# Fitting a helical minibinder to a Chloroflexota glycine–tRNA ligase

This site on glycine–tRNA ligase from Chloroflexota mixes opposite charges with greasy patches. One helix presents arginines beside an isoleucine, while a nearby stretch places hydrophobic loop residues among acidic ones. A binder has to cover the nonpolar surface without stranding charged groups away from water or a partner. All structures and binding outcomes here come from computation, not measurement.

Target sequence: MDAVLAAQGSNPAHCAIAVRELTEWVSRPDWHTILPAYARCVRIVRSAPASPDTQSYQILPGSEPAELGLLEALQTTEAQLAGSQSATSPNAMLSAFTPMIPAVNRFFDEVLVMAEDAQVRQNRLALVGRIAALAEGVADFSRLEGF

Starting 71-residue binder: SEERRRDYKYAALDILKFLLNKARKGKLTKEHVKILEKIEKELQKNKIIDEDDFKRLLKIFNKIVKDIKKQ

Residues belong to the binder unless marked as the target's. On binder helix 1, Glu3, Asp7 and Asp14 form salt bridges with the target's arginines, Ala11 meets target Ile44, and Ile15 and Phe18 lie against the loop around target Leu112. On helix 3, Phe54 and Leu58 touch target Met114, while Asn62 and Lys66 engage target Glu116. Each step is compared with the baseline, the best design up to that point.

## Step 1: p.Ala11Val

The p.Ala11Val variant shows much better predicted binding. Alanine reaches only target Ile44, whereas valine also rests against target Arg43, and Asn62 gains a hydrogen bond to the backbone of target Met114. The branched side chain probably fills space that a methyl group leaves open. This becomes the baseline.

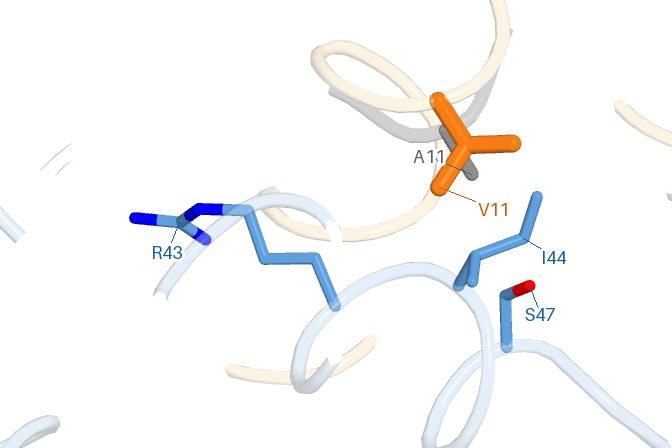
The p.Ala11Val substitution, with the old side chain gray, the new one orange, and target Arg43, Ile44 and Ser47 blue. In every panel, a dashed line is a polar contact in that particular model; the description keeps to bonds found in a majority of the models.

## Step 2: p.Leu58Met

The prediction for p.Leu58Met is a much worse binder. Leucine sits against target Met114, but methionine finds no stable contact. Both are hydrophobic, so shape or flexibility may be the difference. Leu58 stays.

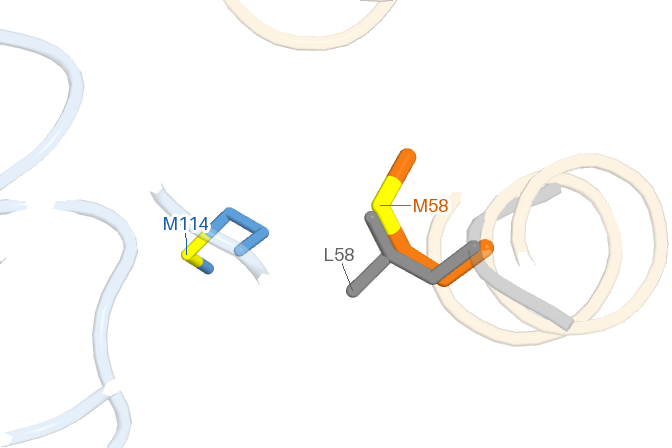
The p.Leu58Met substitution beside target Met114.

## Step 3: p.Arg4Lys/p.Leu58Val

When p.Arg4Lys/p.Leu58Val is introduced, the modelled complex is about as tight as before. Arg4 hydrogen-bonds to the backbone of target Arg46 and Ala48, which lysine only grazes, and the shorter Val58 hardly reaches target Met114. Those contacts can apparently loosen at little cost, but the pair is not kept.

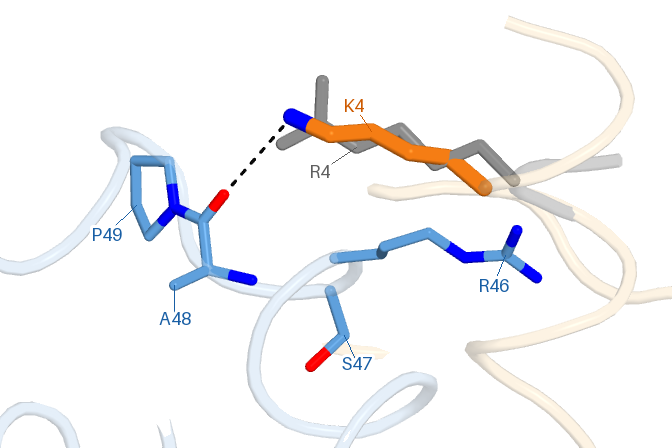
The p.Arg4Lys substitution with target Arg46, Ser47, Ala48 and Pro49.

## Step 4: p.Val11Trp/p.Phe18Met

The p.Val11Trp/p.Phe18Met variant shows far poorer predicted binding and is dropped. The binder cannot be placed reliably, so there are no new contacts to interpret. Tryptophan may be too large for valine's spot against target Arg43 and Ile44, though this step cannot separate the substitutions.

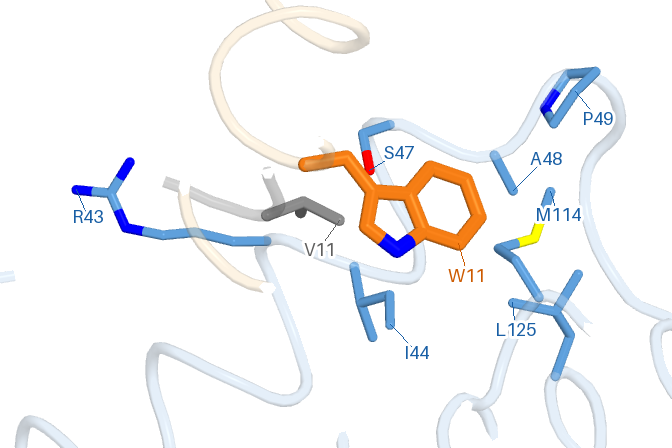
The p.Val11Trp substitution among target residues including Arg43, Ile44, Ser47 and Met114.

## Step 5: p.Leu58Glu

With p.Leu58Glu, expect a worse binder. Glutamate only brushes target Met114, and a carboxylate is plausibly a poor neighbour for that nonpolar side chain. Val11 also loses target Arg43, Phe54 loses target Ser47, and Asn62 loses its bond to the target Met114 backbone. The baseline stands.

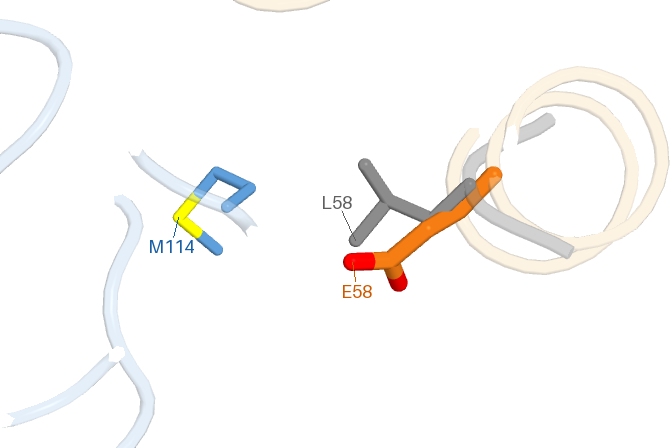
The p.Leu58Glu substitution beside target Met114.

## Step 6: p.Glu3Leu/p.Arg4Gln

Introducing p.Glu3Leu/p.Arg4Gln weakens the predicted complex. The Glu3 salt bridge and Arg4 hydrogen bonds give way to glancing contact with target Arg46, and Asp7 stops lying against that arginine. The combined loosening probably explains the result, and neither substitution is kept.

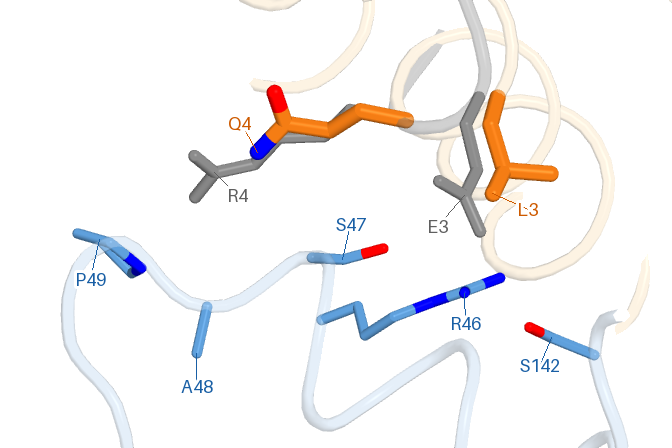
The p.Glu3Leu/p.Arg4Gln pair with target Arg46 through Pro49 and Ser142.

## Step 7: p.Glu3Asp/p.Ile15Met

The p.Glu3Asp/p.Ile15Met variant shows poorer computed binding and is set aside. Aspartate keeps the charge but is a methylene shorter, and it loses hold of target Arg46. Met15 touches target Leu112 and Met114, as isoleucine does. The lost contact is the visible change, but either substitution could be responsible.

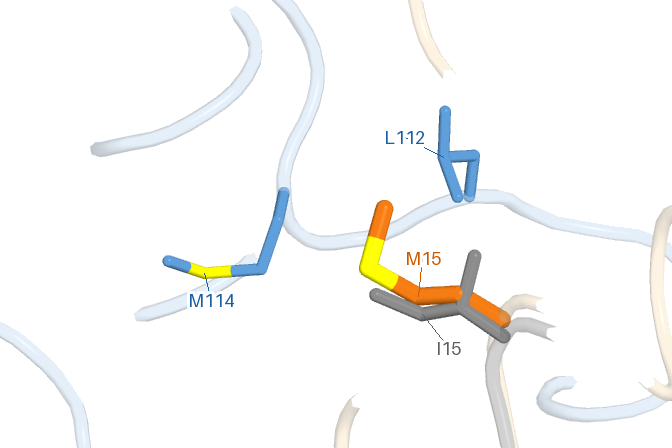
The p.Ile15Met substitution with target Leu112 and Met114.

## Step 8: p.Arg4Trp

For p.Arg4Trp, the prediction is a much worse binder. The indole makes none of arginine's hydrogen bonds to the target backbone and merely skims target Arg46, which also loses its Glu3 salt bridge and its packing with Asp7. The bulky ring seems to unsettle its neighbours. Arg4 stays.

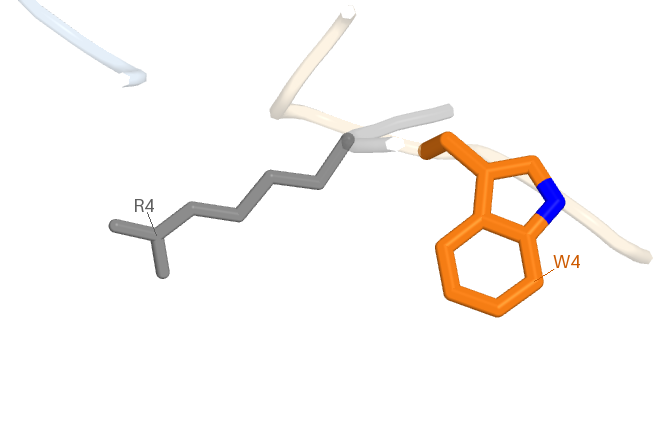
The p.Arg4Trp substitution, with the old binder overlaid on the new pose and no target residue near enough to draw.

## Step 9: p.Arg4Glu

When p.Arg4Glu is introduced, the modelled complex is far weaker. An acid might look attractive near target Arg46, but Arg4 bonds to backbone there, a hydrogen-donor role that a carboxylate cannot fill. Glu4 makes no lasting contact, and Asp7 again loses its packing against target Arg46, which may contribute. The baseline is unchanged.

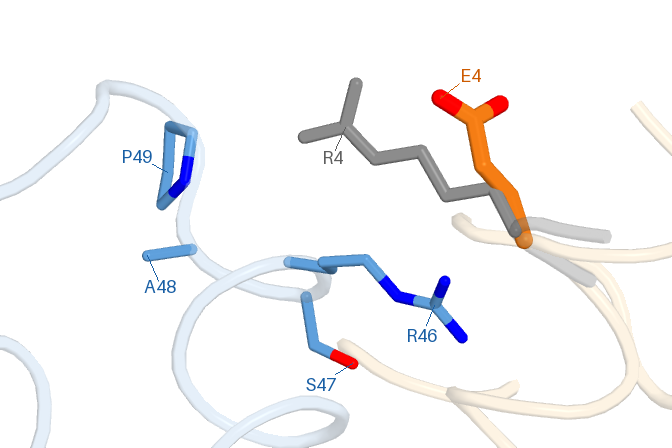
The p.Arg4Glu substitution with target Arg46 through Pro49.

## Step 10: p.Phe18Met/p.Lys66Arg

The p.Phe18Met/p.Lys66Arg variant shows better predicted binding. Met18 covers the same stretch as phenylalanine, target Asp109 through Leu112. Arg66 keeps the salt bridge to target Glu116 and now also lies against it, although Ile15 loses target Met114. A more adaptable side chain at 18 or the broader guanidinium at 66 could be helping. Both join Val11 in the baseline.

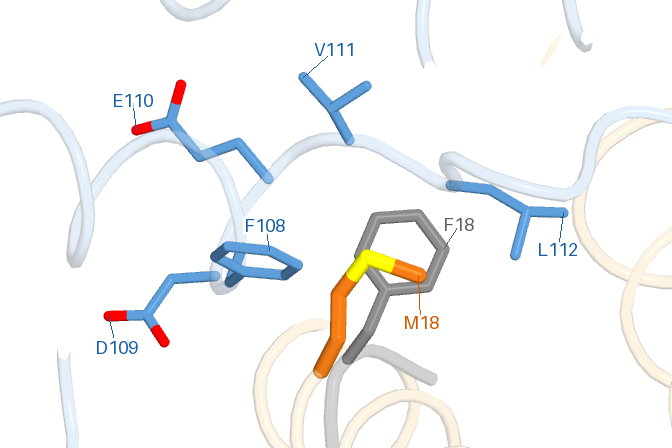
The p.Phe18Met substitution with target Phe108 through Leu112.

## Step 11: p.Tyr8Trp

The p.Tyr8Trp substitution is predicted to be roughly neutral. Tryptophan keeps tyrosine's contact with target Ser47 and adds a hydrogen bond to its backbone. That bond may only replace one to water, giving little net benefit. Tyr8 stays.

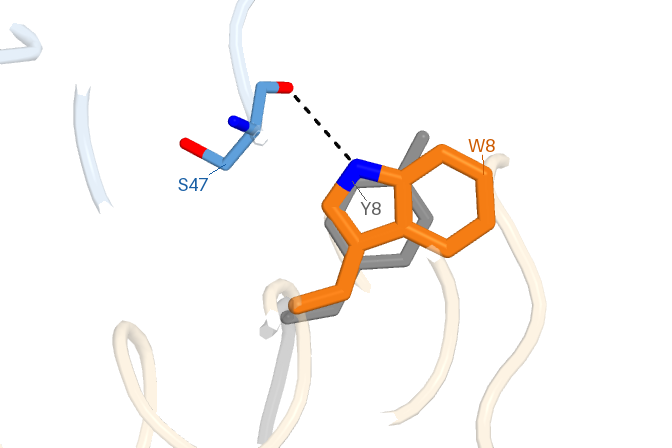
The p.Tyr8Trp substitution beside target Ser47.

## Step 12: p.Arg4Ser

With p.Arg4Ser in place, computed binding is essentially no different. Serine gives up the bonds to the backbone of target Arg46 and Ala48 and makes no persistent contact, so those bonds look dispensable in this baseline. The tryptophan and glutamate penalties may therefore reflect disturbed neighbours. Arg4 is retained.

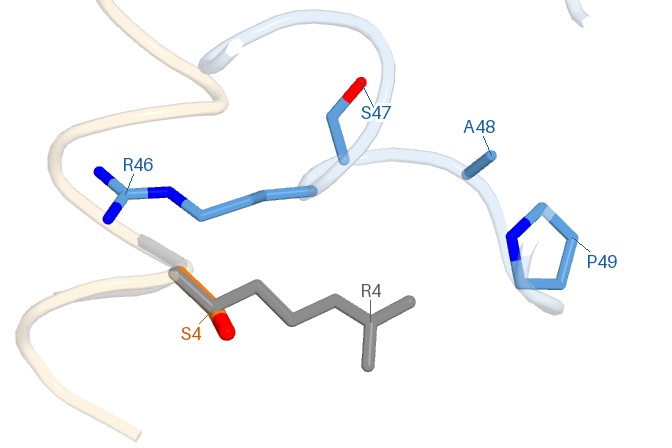
The p.Arg4Ser substitution with target Arg46 through Pro49.

## Step 13: p.Arg4Lys/p.Leu58Phe

The p.Arg4Lys/p.Leu58Phe variant shows much poorer predicted binding and is dropped. Lys4 trades the backbone bonds for contact with target Ser47, Phe58 still meets target Met114, and Asn62 loses target Ala115. Since lysine is tolerated in step 3, crowding by the ring is the likelier cause, though it is not tested alone.

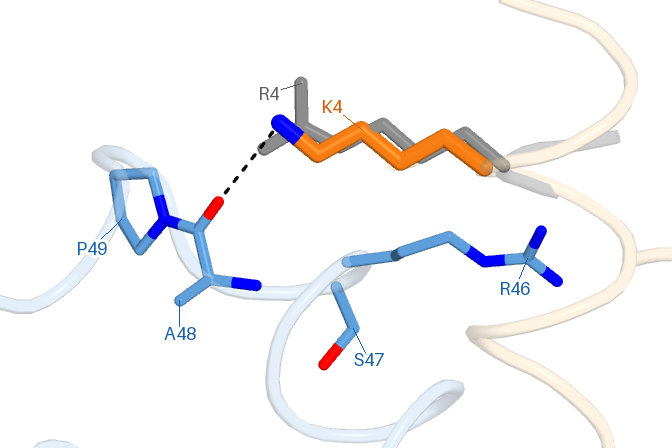
The p.Arg4Lys substitution with target Arg46 through Pro49.

## Step 14: p.Glu3Gln

Expect p.Glu3Gln to be a roughly neutral change. Glutamine loses the salt bridge to target Arg46 but still rests against it. Leucine and aspartate, both in paired substitutions, fail to hold that contact, so reach and polarity may matter more than charge here. Glu3 stays.

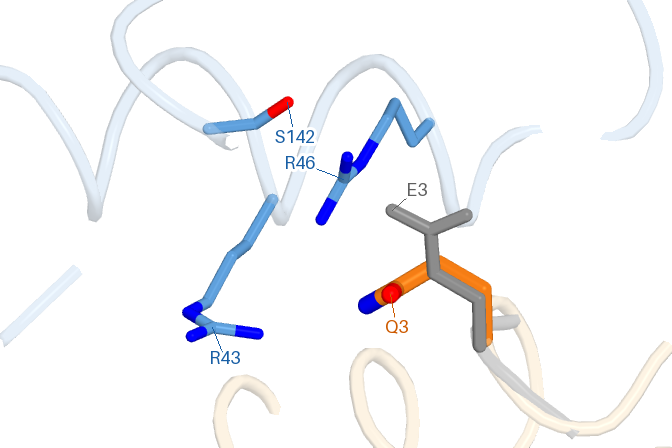
The p.Glu3Gln substitution with target Arg43, Arg46 and Ser142.

## Step 15: p.Arg4Asn/p.Val11Leu

When p.Arg4Asn/p.Val11Leu is introduced, the predicted complex is weaker. Asn4 loses the backbone bonds and scarcely reaches target Arg46, while Leu11 still contacts target Arg43 and Ile44. Packing is lost between Asp7 and target Arg46, and between Phe54 and target Ser47. The longer leucine may nudge the binder outward, but asparagine could share the blame. Neither is kept.

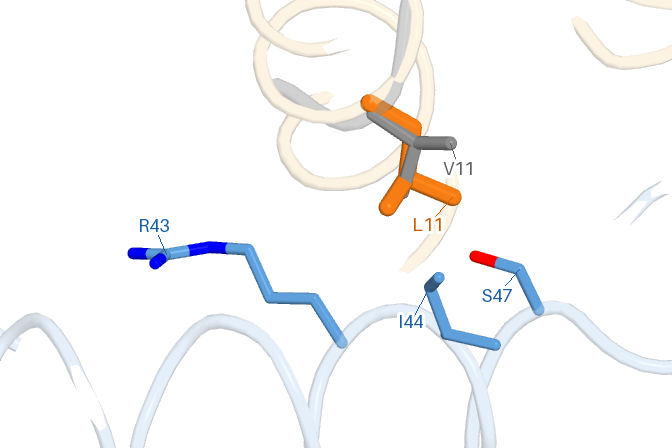
The p.Val11Leu substitution with target Arg43, Ile44 and Ser47.

## Step 16: p.Asp7Gly

The p.Asp7Gly variant shows poorer modelled binding. Asp7 nestles against target Arg43 and Arg46 and forms salt bridges with both. Glycine offers none of this, and the Glu3 bridge to target Arg46 also disappears. Lost charge pairing is the likely cause, perhaps compounded by glycine's low helix propensity. Asp7 stays.

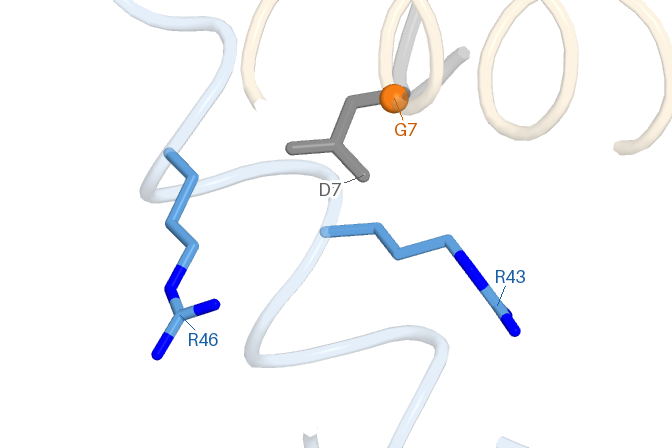
The p.Asp7Gly substitution with target Arg43 and Arg46.

## Step 17: p.Val11Ala

The reversion p.Val11Ala gives a much worse predicted binder. Valine's close fit against target Arg43 and Ile44 shrinks to faint contact with target Ile44 and Ser47, and Glu3 loses its salt bridge to target Arg46. This mirrors step 1 and suggests that valine helps seat helix 1. Val11 stays.

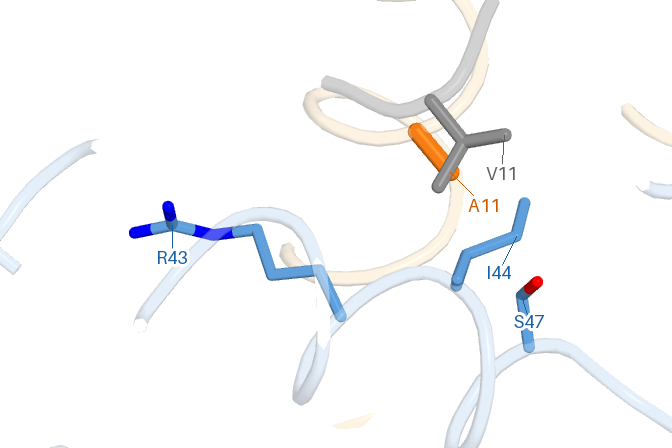
The p.Val11Ala substitution with target Arg43, Ile44 and Ser47.

## Step 18: p.Val11Glu

Introducing p.Val11Glu makes the computed complex far weaker. Glutamate touches target Ile44 but does not pair with target Arg43, whose salt bridge switches from Asp7 to Asp14. Met18 also loses target Glu110. Despite the nearby arginines, this spot appears to need a nonpolar side chain, and the baseline holds.

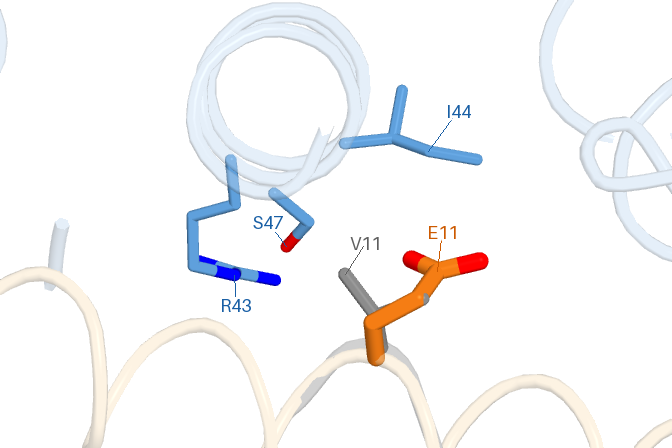
The p.Val11Glu substitution with target Arg43, Ile44 and Ser47.

## Step 19: p.Asn62Gln

The p.Asn62Gln variant shows better predicted binding and is kept. Both amides lie against target Leu112, Ala115 and Glu116 and hydrogen-bond to the target Met114 backbone. Glutamine, however, bonds to the backbone of target Ala115 in place of target Glu116. Its extra methylene may let the amide meet the loop with better geometry.

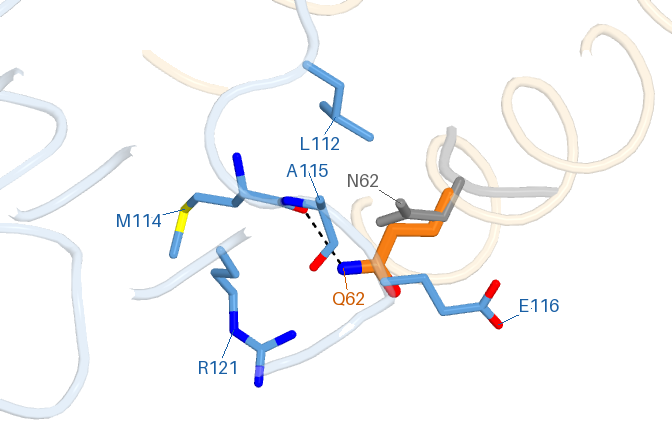
The p.Asn62Gln substitution with target Leu112, Met114, Ala115, Glu116 and Arg121.

## The resulting design: p.Ala11Val/p.Phe18Met/p.Asn62Gln/p.Lys66Arg

The best design overall carries the substitutions from steps 1, 10 and 19. It is predicted to bind far better than the starting design, and its interface is modelled with confidence.

Final sequence: SEERRRDYKYVALDILKMLLNKARKGKLTKEHVKILEKIEKELQKNKIIDEDDFKRLLKIFQKIVRDIKKQ

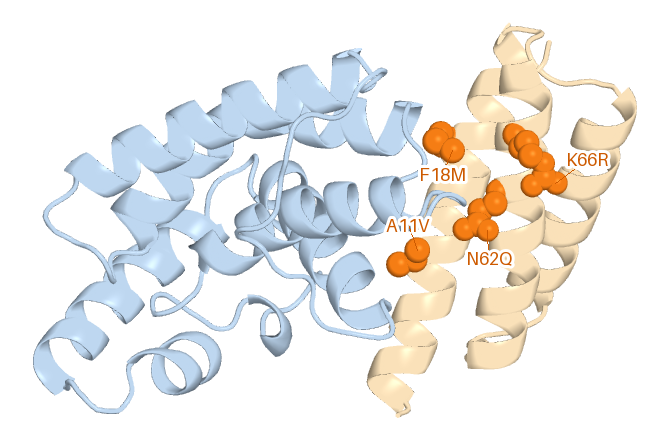
The whole final complex, with the target pale blue, the binder pale orange and the side chains that differ from the start as orange spheres.

## What this target wants from a binder

On helix 1, the predictions most clearly favor a compact, branched hydrophobic residue at position 11, with valine fitting against target Arg43 and Ile44. They also favor keeping Asp7 paired with target Arg43 and Arg46. Position 3 accepts glutamate or glutamine, position 8 tyrosine or tryptophan, and position 4 arginine, serine and probably lysine. Asp14 pairs with target Arg40, although its importance is untested.

Along the target loop, the predictions favor leucine at 58 against target Met114 and glutamine at 62 for bonding to the backbone. Met18 over target Asp109 through Leu112 and Arg66 at target Glu116 are favored as a pair.

The substitutions to avoid, according to the predictions, are alanine or glutamate at 11, glycine at 7, tryptophan or glutamate at 4, and methionine or glutamate at 58. Larger residues at 11 and phenylalanine at 58 also look risky, though that evidence comes only from paired substitutions.